# Side chain by side chain: a minibinder for SATB2

The target was the CMP domain of human SATB2, a DNA-binding protein that helps organize chromatin. The site was built mostly from loops, with hydrophobic and aromatic side chains lying alongside acidic ones.

Target sequence: GLMIPVFCVVEQLDGSLEYDNREEHAEFVLVRKDVLFSQLVETALLALGYSHSSAAQAQGIIKLGRWNPLPLSYVTDAPDATVADMLQDVYHVVTLKIQLQS

Starting minibinder, 92 residues long: QSLTMAEIKANLMGFSILLRKAEAGDPKVDAYMGPGEDKQEMYESKLDDINDIIKQIKEKIKNSEGEEKEEYKRLLKKAKKIRKRLKKLVNQ

The two are predicted to dock like this:
């Protein structure tokens, strides 16, 4: 297909939960294979219904296997790398953690 | 515990990220060091980790056939190249 399911965990720091849970918004987001990897976080947040302003300011980290989570910018320096280039073989074993700025 | 093929691929991706930064002299490699650990100790720890992954890939090759076996052989080549690059960092 034309889409890759990306497991996204969105963390909000507003403290609206009865109990501090950084996995408040966890779900798979379908992302087009040809989306640039640098645009993955913004694209995922827009697909989840967040405002354009929130989506543009968010930062992402990725959990790769047993490695400590890494900033998404560490994954590749190639500006033309797509989501498929980076995630096609591993999407079901990685987690995209997105931290919303307030 | 035994890794799946996708888990092996994800872990090798992590090694590639580390090696690219280390070979470029990027100070951000310091984020990979544990408490009280210097770079030498961190690289040696990662060398132990890649050796374990190589051992697991070899077992997967032994216990698989067809396309799966050929993909594990490709992963073994990639893992061995990662180990060689890591050994250079350990020995500098």

Every structure and binding effect here was computed, and only experiments could confirm them. Each candidate was compared with its parent, the best design up to that point. Swaps were always in the binder, and the target's residues are identified as such.

## Asp1, Asp11 and Phe46

With aspartate in place of both Gln1 and Asn11, and phenylalanine in place of Lys46, predicted binding was far worse. Asp11 formed a salt bridge with target Arg66 but gave up asparagine's hydrogen bond to that residue's backbone. Phe46 lay against target Trp67 as lysine had, and Asp1 found no lasting partner. Packing was also lost along the binder's first helix, though no single swap could be blamed.

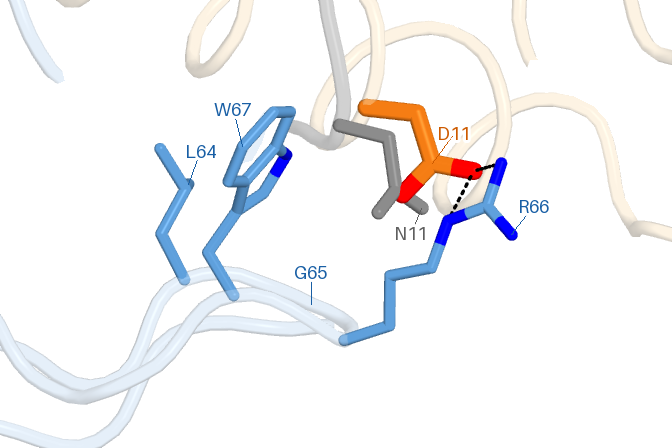
Aspartate in place of Asn11 near target Arg66 and Trp67, with the old side chain gray, the new one orange and target residues blue. Only one of the repeated predictions is pictured each time, with dashes for its possible hydrogen bonds; the text follows the consensus of the predictions, so the two can differ.

## Met14, Arg28 and Phe32

With methionine in place of Gly14, arginine in place of Lys28 and phenylalanine in place of Tyr32, the modelled interaction gained strength. Glycine had only grazed the target, whereas Met14 reached its Leu64, Trp67 and Leu70, plausibly filling a hydrophobic gap. Arg28 added a salt bridge to target Asp77, and Phe32 kept tyrosine's packing partners. All three swaps were carried forward.

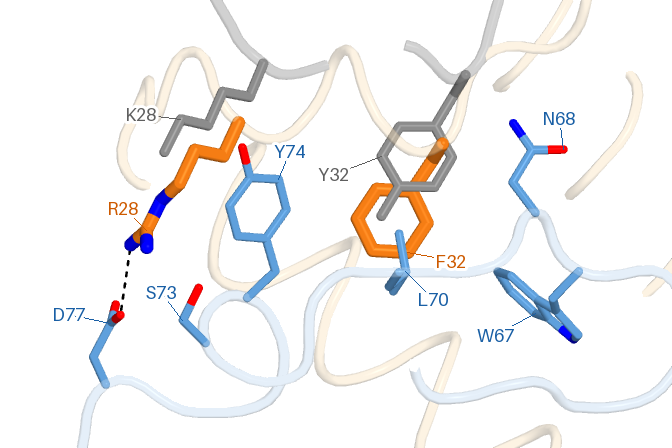
Phenylalanine in place of Tyr32 and arginine in place of Lys28, near target Trp67, Leu70, Tyr74 and Asp77.

## Ile33

With isoleucine in place of Met33, predicted engagement remained steady. Both residues hydrogen-bonded to target Asn68 through the backbone, which may explain why the side chain mattered little. The parent was kept.

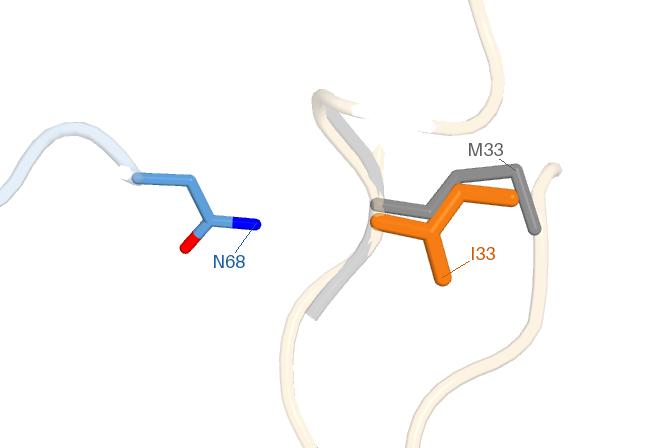
Isoleucine in place of Met33, beside target Asn68.

## Tyr6, Leu14 and Gln33

For tyrosine in place of Ala6, leucine in place of Met14 and glutamine in place of Met33, the computed call was no real difference. Despite its bulk, Tyr6 met the same target residues as alanine, His92 and Val93. Leu14 held on to the target's Leu64 and Trp67 but missed its Leu70, and Gln33 preserved the backbone bond.

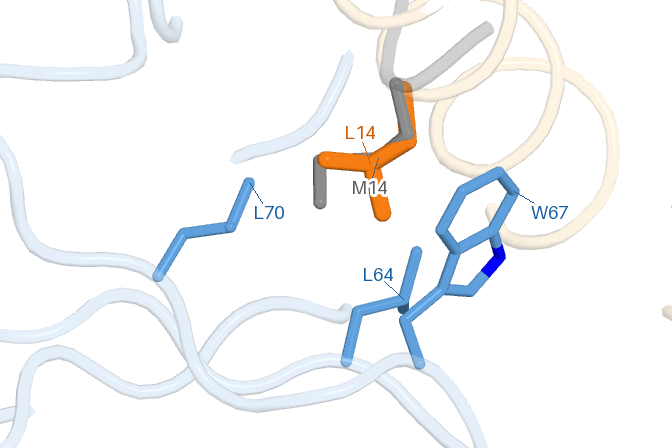
Leucine in place of Met14, near target Leu64, Trp67 and Leu70.

## His9

When histidine was introduced in place of Lys9, the predicted verdict was improvement. Both side chains rested against target Asp89. Further along the helix, binder Arg20 gained a hydrogen bond to the backbone of target Val75, but some packing disappeared elsewhere, so the contacts offered no clear explanation. This candidate became the parent.

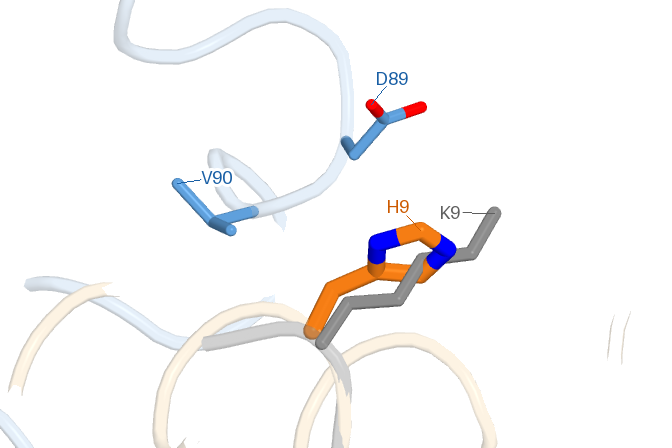
Histidine in place of Lys9, near target Asp89 and Val90.

## Glu11, Gln14 and Glu16

With glutamate in place of both Asn11 and Ser16, and glutamine in place of Met14, predicted binding was essentially unaffected. Glu11 added a salt bridge to target Arg66, while Glu16 stayed off the interface. Gln14 lost the target's Leu70 but packed against its Leu64 and hydrogen-bonded to the backbone there, perhaps an even trade.

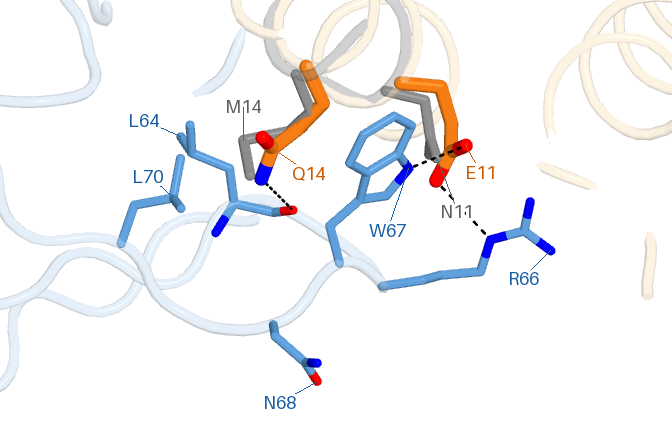
Glutamine in place of Met14 and glutamate in place of Asn11, near target Leu64, Arg66 and Trp67.

## Leu10, Leu15 and Thr31

With leucine in place of both Ala10 and Phe15, and threonine in place of Ala31, the modelled interaction lost a great deal of strength. Leu10 exchanged target Val90 for Val93, Leu15 offered target Trp67 no aromatic ring, and Thr31 lost alanine's contact with target Tyr74. Poorer packing at any of these spots could have contributed.

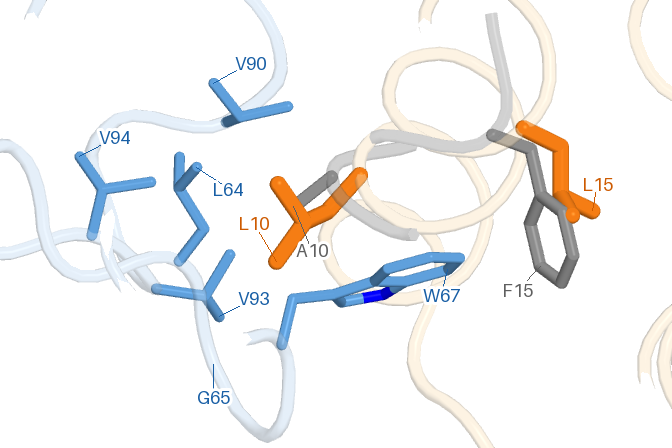
Leucine in place of Ala10 and Phe15, near target Leu64, Trp67, Val90 and Val93.

## Val31

With valine in place of Ala31, engagement was expected to hold steady. Valine kept the backbone bond to target Asn68 and the packing against target Tyr74, and also reached target Leu70. The extra contact brought no evident benefit, and alanine stayed.

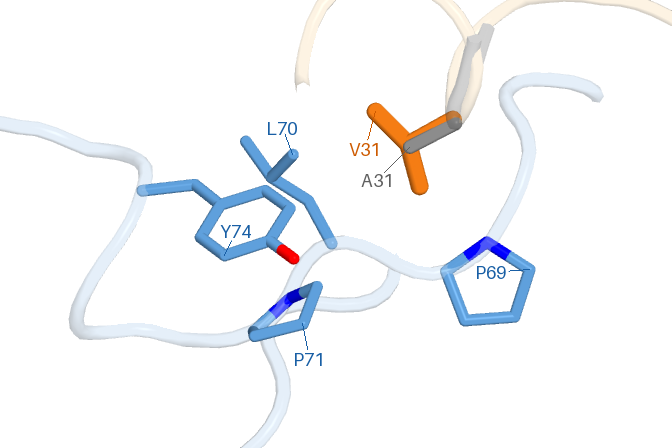
Valine in place of Ala31, near target Leu70 and Tyr74.

## Lys9, Phe14 and Tyr15

For lysine in place of His9, phenylalanine in place of Met14 and tyrosine in place of Phe15, the computed call was worse. Lys9 and Tyr15 kept their predecessors' partners, and Phe14 added target Ile62 and Leu64, so the contacts did not explain the decline. Undoing the earlier histidine swap may have played a part.

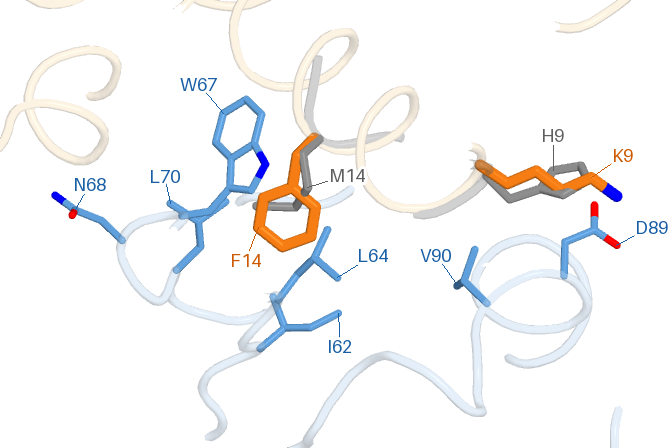
Phenylalanine in place of Met14 and lysine in place of His9, near target Ile62, Leu64, Trp67 and Asp89.

## Asn6, Val7 and Tyr33

With asparagine in place of Ala6, valine in place of Glu7 and tyrosine in place of Met33, the predicted verdict was weaker binding. Asn6 left target Val93 and hydrogen-bonded to target His92, while the other two positions kept their partners. The cost may have arisen further away, where binder Arg20 lost its bond to target Val75 and binder Arg28 its salt bridge to target Asp77.

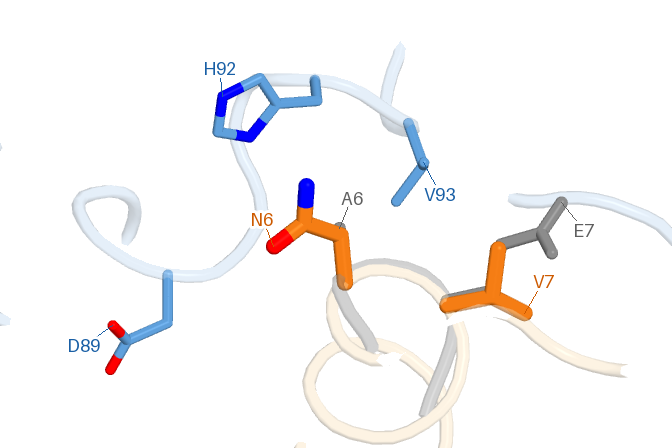
Asparagine in place of Ala6 and valine in place of Glu7, near target His92 and Val93.

## Lys9, Gln14 and Pro34

With lysine in place of His9, glutamine in place of Met14 and proline in place of Gly34, predicted binding was about the same. Lys9 only brushed target Asp89, and Pro34 made no lasting contact. Gln14 hydrogen-bonded to the backbone of target Arg66 and Trp67, again suggesting that its amide could make up for lost contact with target Leu70.

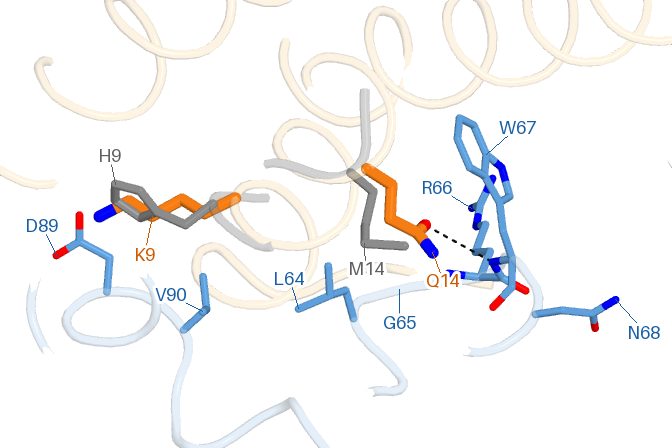
Glutamine in place of Met14 and lysine in place of His9, near target Arg66, Trp67 and Asp89.

## Asp6, Glu11 and Tyr32

With aspartate in place of Ala6, glutamate in place of Asn11 and tyrosine in place of Phe32, the modelled interaction weakened sharply. Asp6 gained a hydrogen bond to target His92 and Glu11 a salt bridge to target Arg66, but the ring at position 32 traded target Trp67 for Tyr74. That shift, or the cost of stripping water from the new charges, may have outweighed the added bonds.

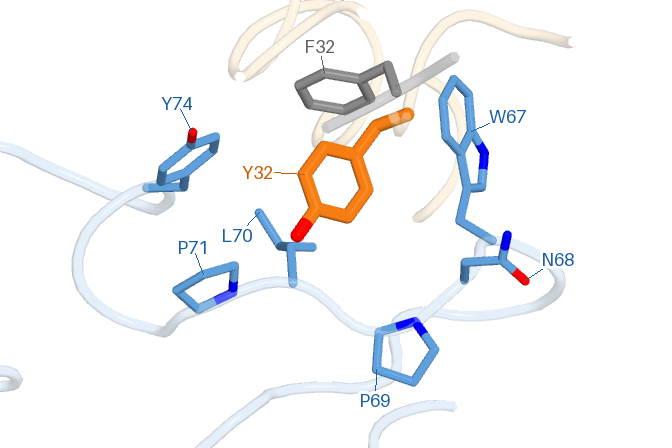
Tyrosine in place of Phe32, near target Trp67, Leu70 and Tyr74.

## Leu14, Met32 and Lys33

With leucine in place of Met14, methionine in place of Phe32 and lysine in place of Met33, predicted engagement faded greatly. Leu14 again missed target Leu70, Met32 still touched target Trp67 and Leu70, and Lys33 kept the backbone bond. Since Leu14 and other residues at position 33 had been tolerated, the missing aromatic ring was a plausible cause, though it was not tested alone.

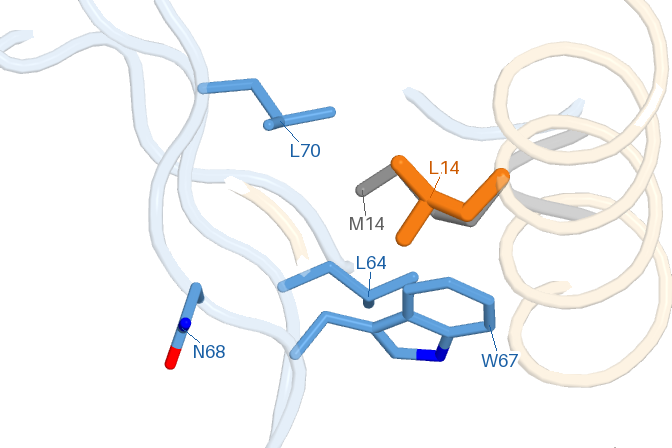
Leucine in place of Met14, near target Leu64, Trp67 and Leu70.

## Leu13

For leucine in place of Met13, the computed call was little difference. Methionine had rested against target Val90, whereas the shorter, branched leucine only skimmed it and target Met86. That packing apparently contributed little.

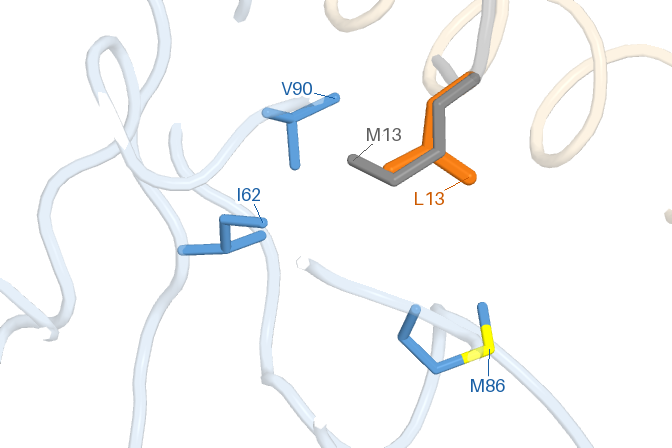
Leucine in place of Met13, near target Ile62, Met86 and Val90.

## Lys9, Phe21 and Glu48

With lysine in place of His9, phenylalanine in place of Lys21 and glutamate in place of Asp48, the predicted verdict was improvement. Phe21 gave up a hydrogen bond to the backbone of target Tyr74 but set an aromatic ring against that residue. Lys9 formed a salt bridge with target Asp89, and Glu48 stayed clear of the target. Binder Arg20 also gained bonds to the target's Tyr74 backbone and Asp77, so a better fit in that region may have helped. All three swaps entered the parent.

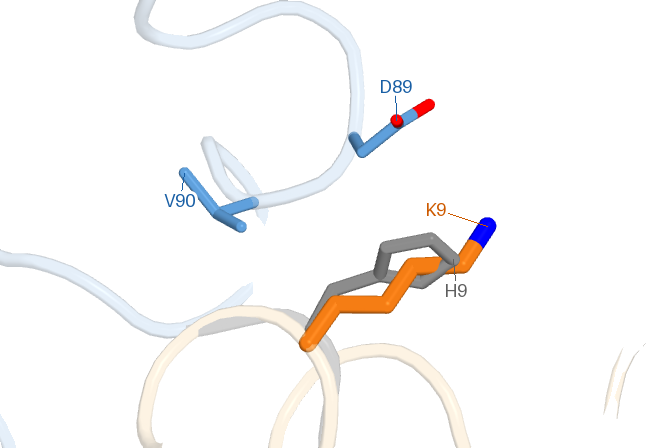
Lysine in place of His9, near target Asp89 and Val90.

## Phe4, Val6 and Gln10

With phenylalanine in place of Thr4, valine in place of Ala6 and glutamine in place of Ala10, predicted binding was largely unchanged. Val6 added target His92, Gln10 added target Val93, and Phe4 found no steady partner. Losses elsewhere, including binder Arg28's salt bridge, may have cancelled any gain.

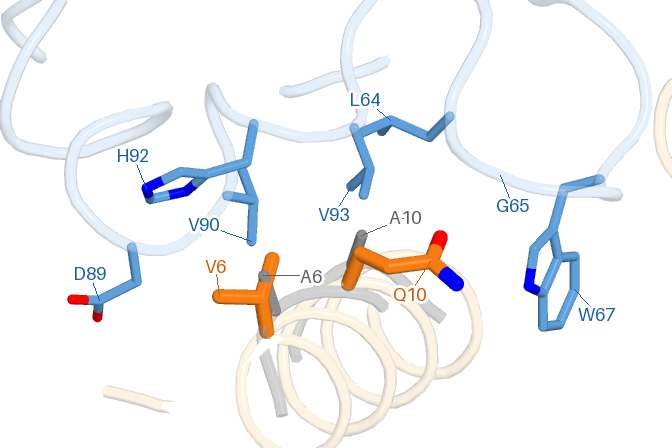
Glutamine in place of Ala10 and valine in place of Ala6, near target Leu64, Val90, His92 and Val93.

## Trp15, Asn20 and Ser33

With tryptophan in place of Phe15, asparagine in place of Arg20 and serine in place of Met33, the modelled interaction lost strength. Trp15 and Ser33 preserved the existing contacts. Short, neutral Asn20 lost arginine's salt bridge to target Asp77 and its hydrogen bonds to the backbone of target Tyr74 and Val75, making it the likeliest cause.

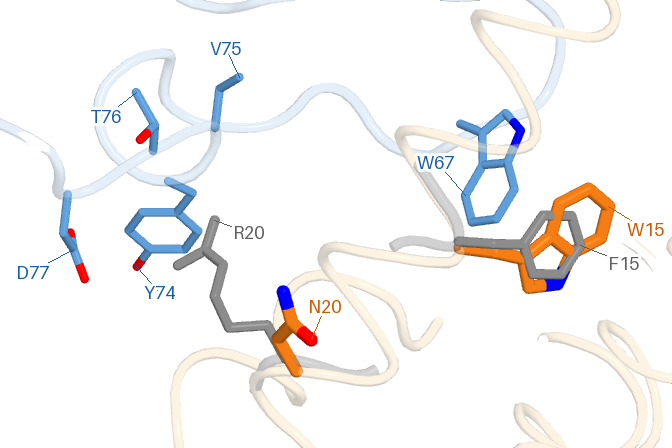
Asparagine in place of Arg20 and tryptophan in place of Phe15, near target Trp67, Tyr74, Val75 and Asp77.

## The resulting design

The best design overall was the candidate with Lys9, Phe21 and Glu48. It differed from the start by Met14, Phe21, Arg28, Phe32 and Glu48, and was predicted to bind far better, with a confidently modelled interface.

Final sequence: QSLTMAEIKANLMMFSILLRFAEAGDPRVDAFMGPGEDKQEMYESKLEDINDIIKQIKEKIKNSEGEEKEEYKRLLKKAKKIRKRLKKLVNQ

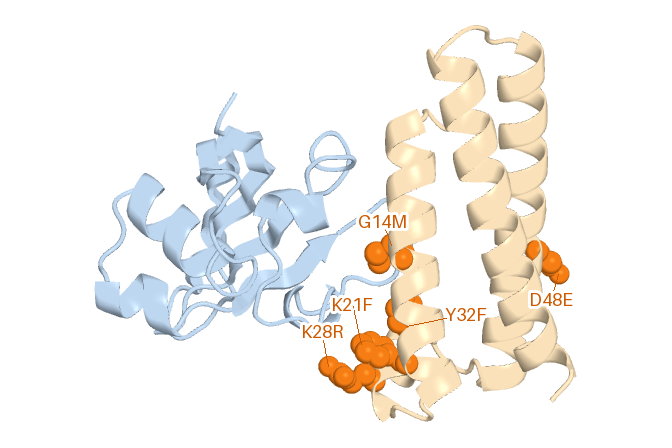
The whole final complex, with the target pale blue, the binder pale orange and side chains that differ from the start as orange spheres.

## What this target wants

Most swaps came in groups, so these preferences are inferences. Around target Trp67 and Leu70, the predictions favored hydrophobic cover from binder Phe15 and Phe32, plus a flexible side chain at position 14, where glutamine could stand in for methionine. Around target Tyr74 and Asp77, they favored an aromatic ring at binder position 21 and long, positive arginines at 20 and 28.

Alanine sufficed at binder positions 6 and 10, facing target Val93 and Val90. Opposite target Asp89, histidine at position 9 outranked lysine as a lone swap, although the best design carried lysine. Binder positions 31 and 33 held target Asn68 through backbone bonds and tolerated conservative swaps.

The predictions argued against shortening binder Arg20 or replacing Phe15 or Phe32, changes seen only in candidates that fell behind. They also gave no reason to put an acid at position 11, since its salt bridge to target Arg66 never came with better predicted binding.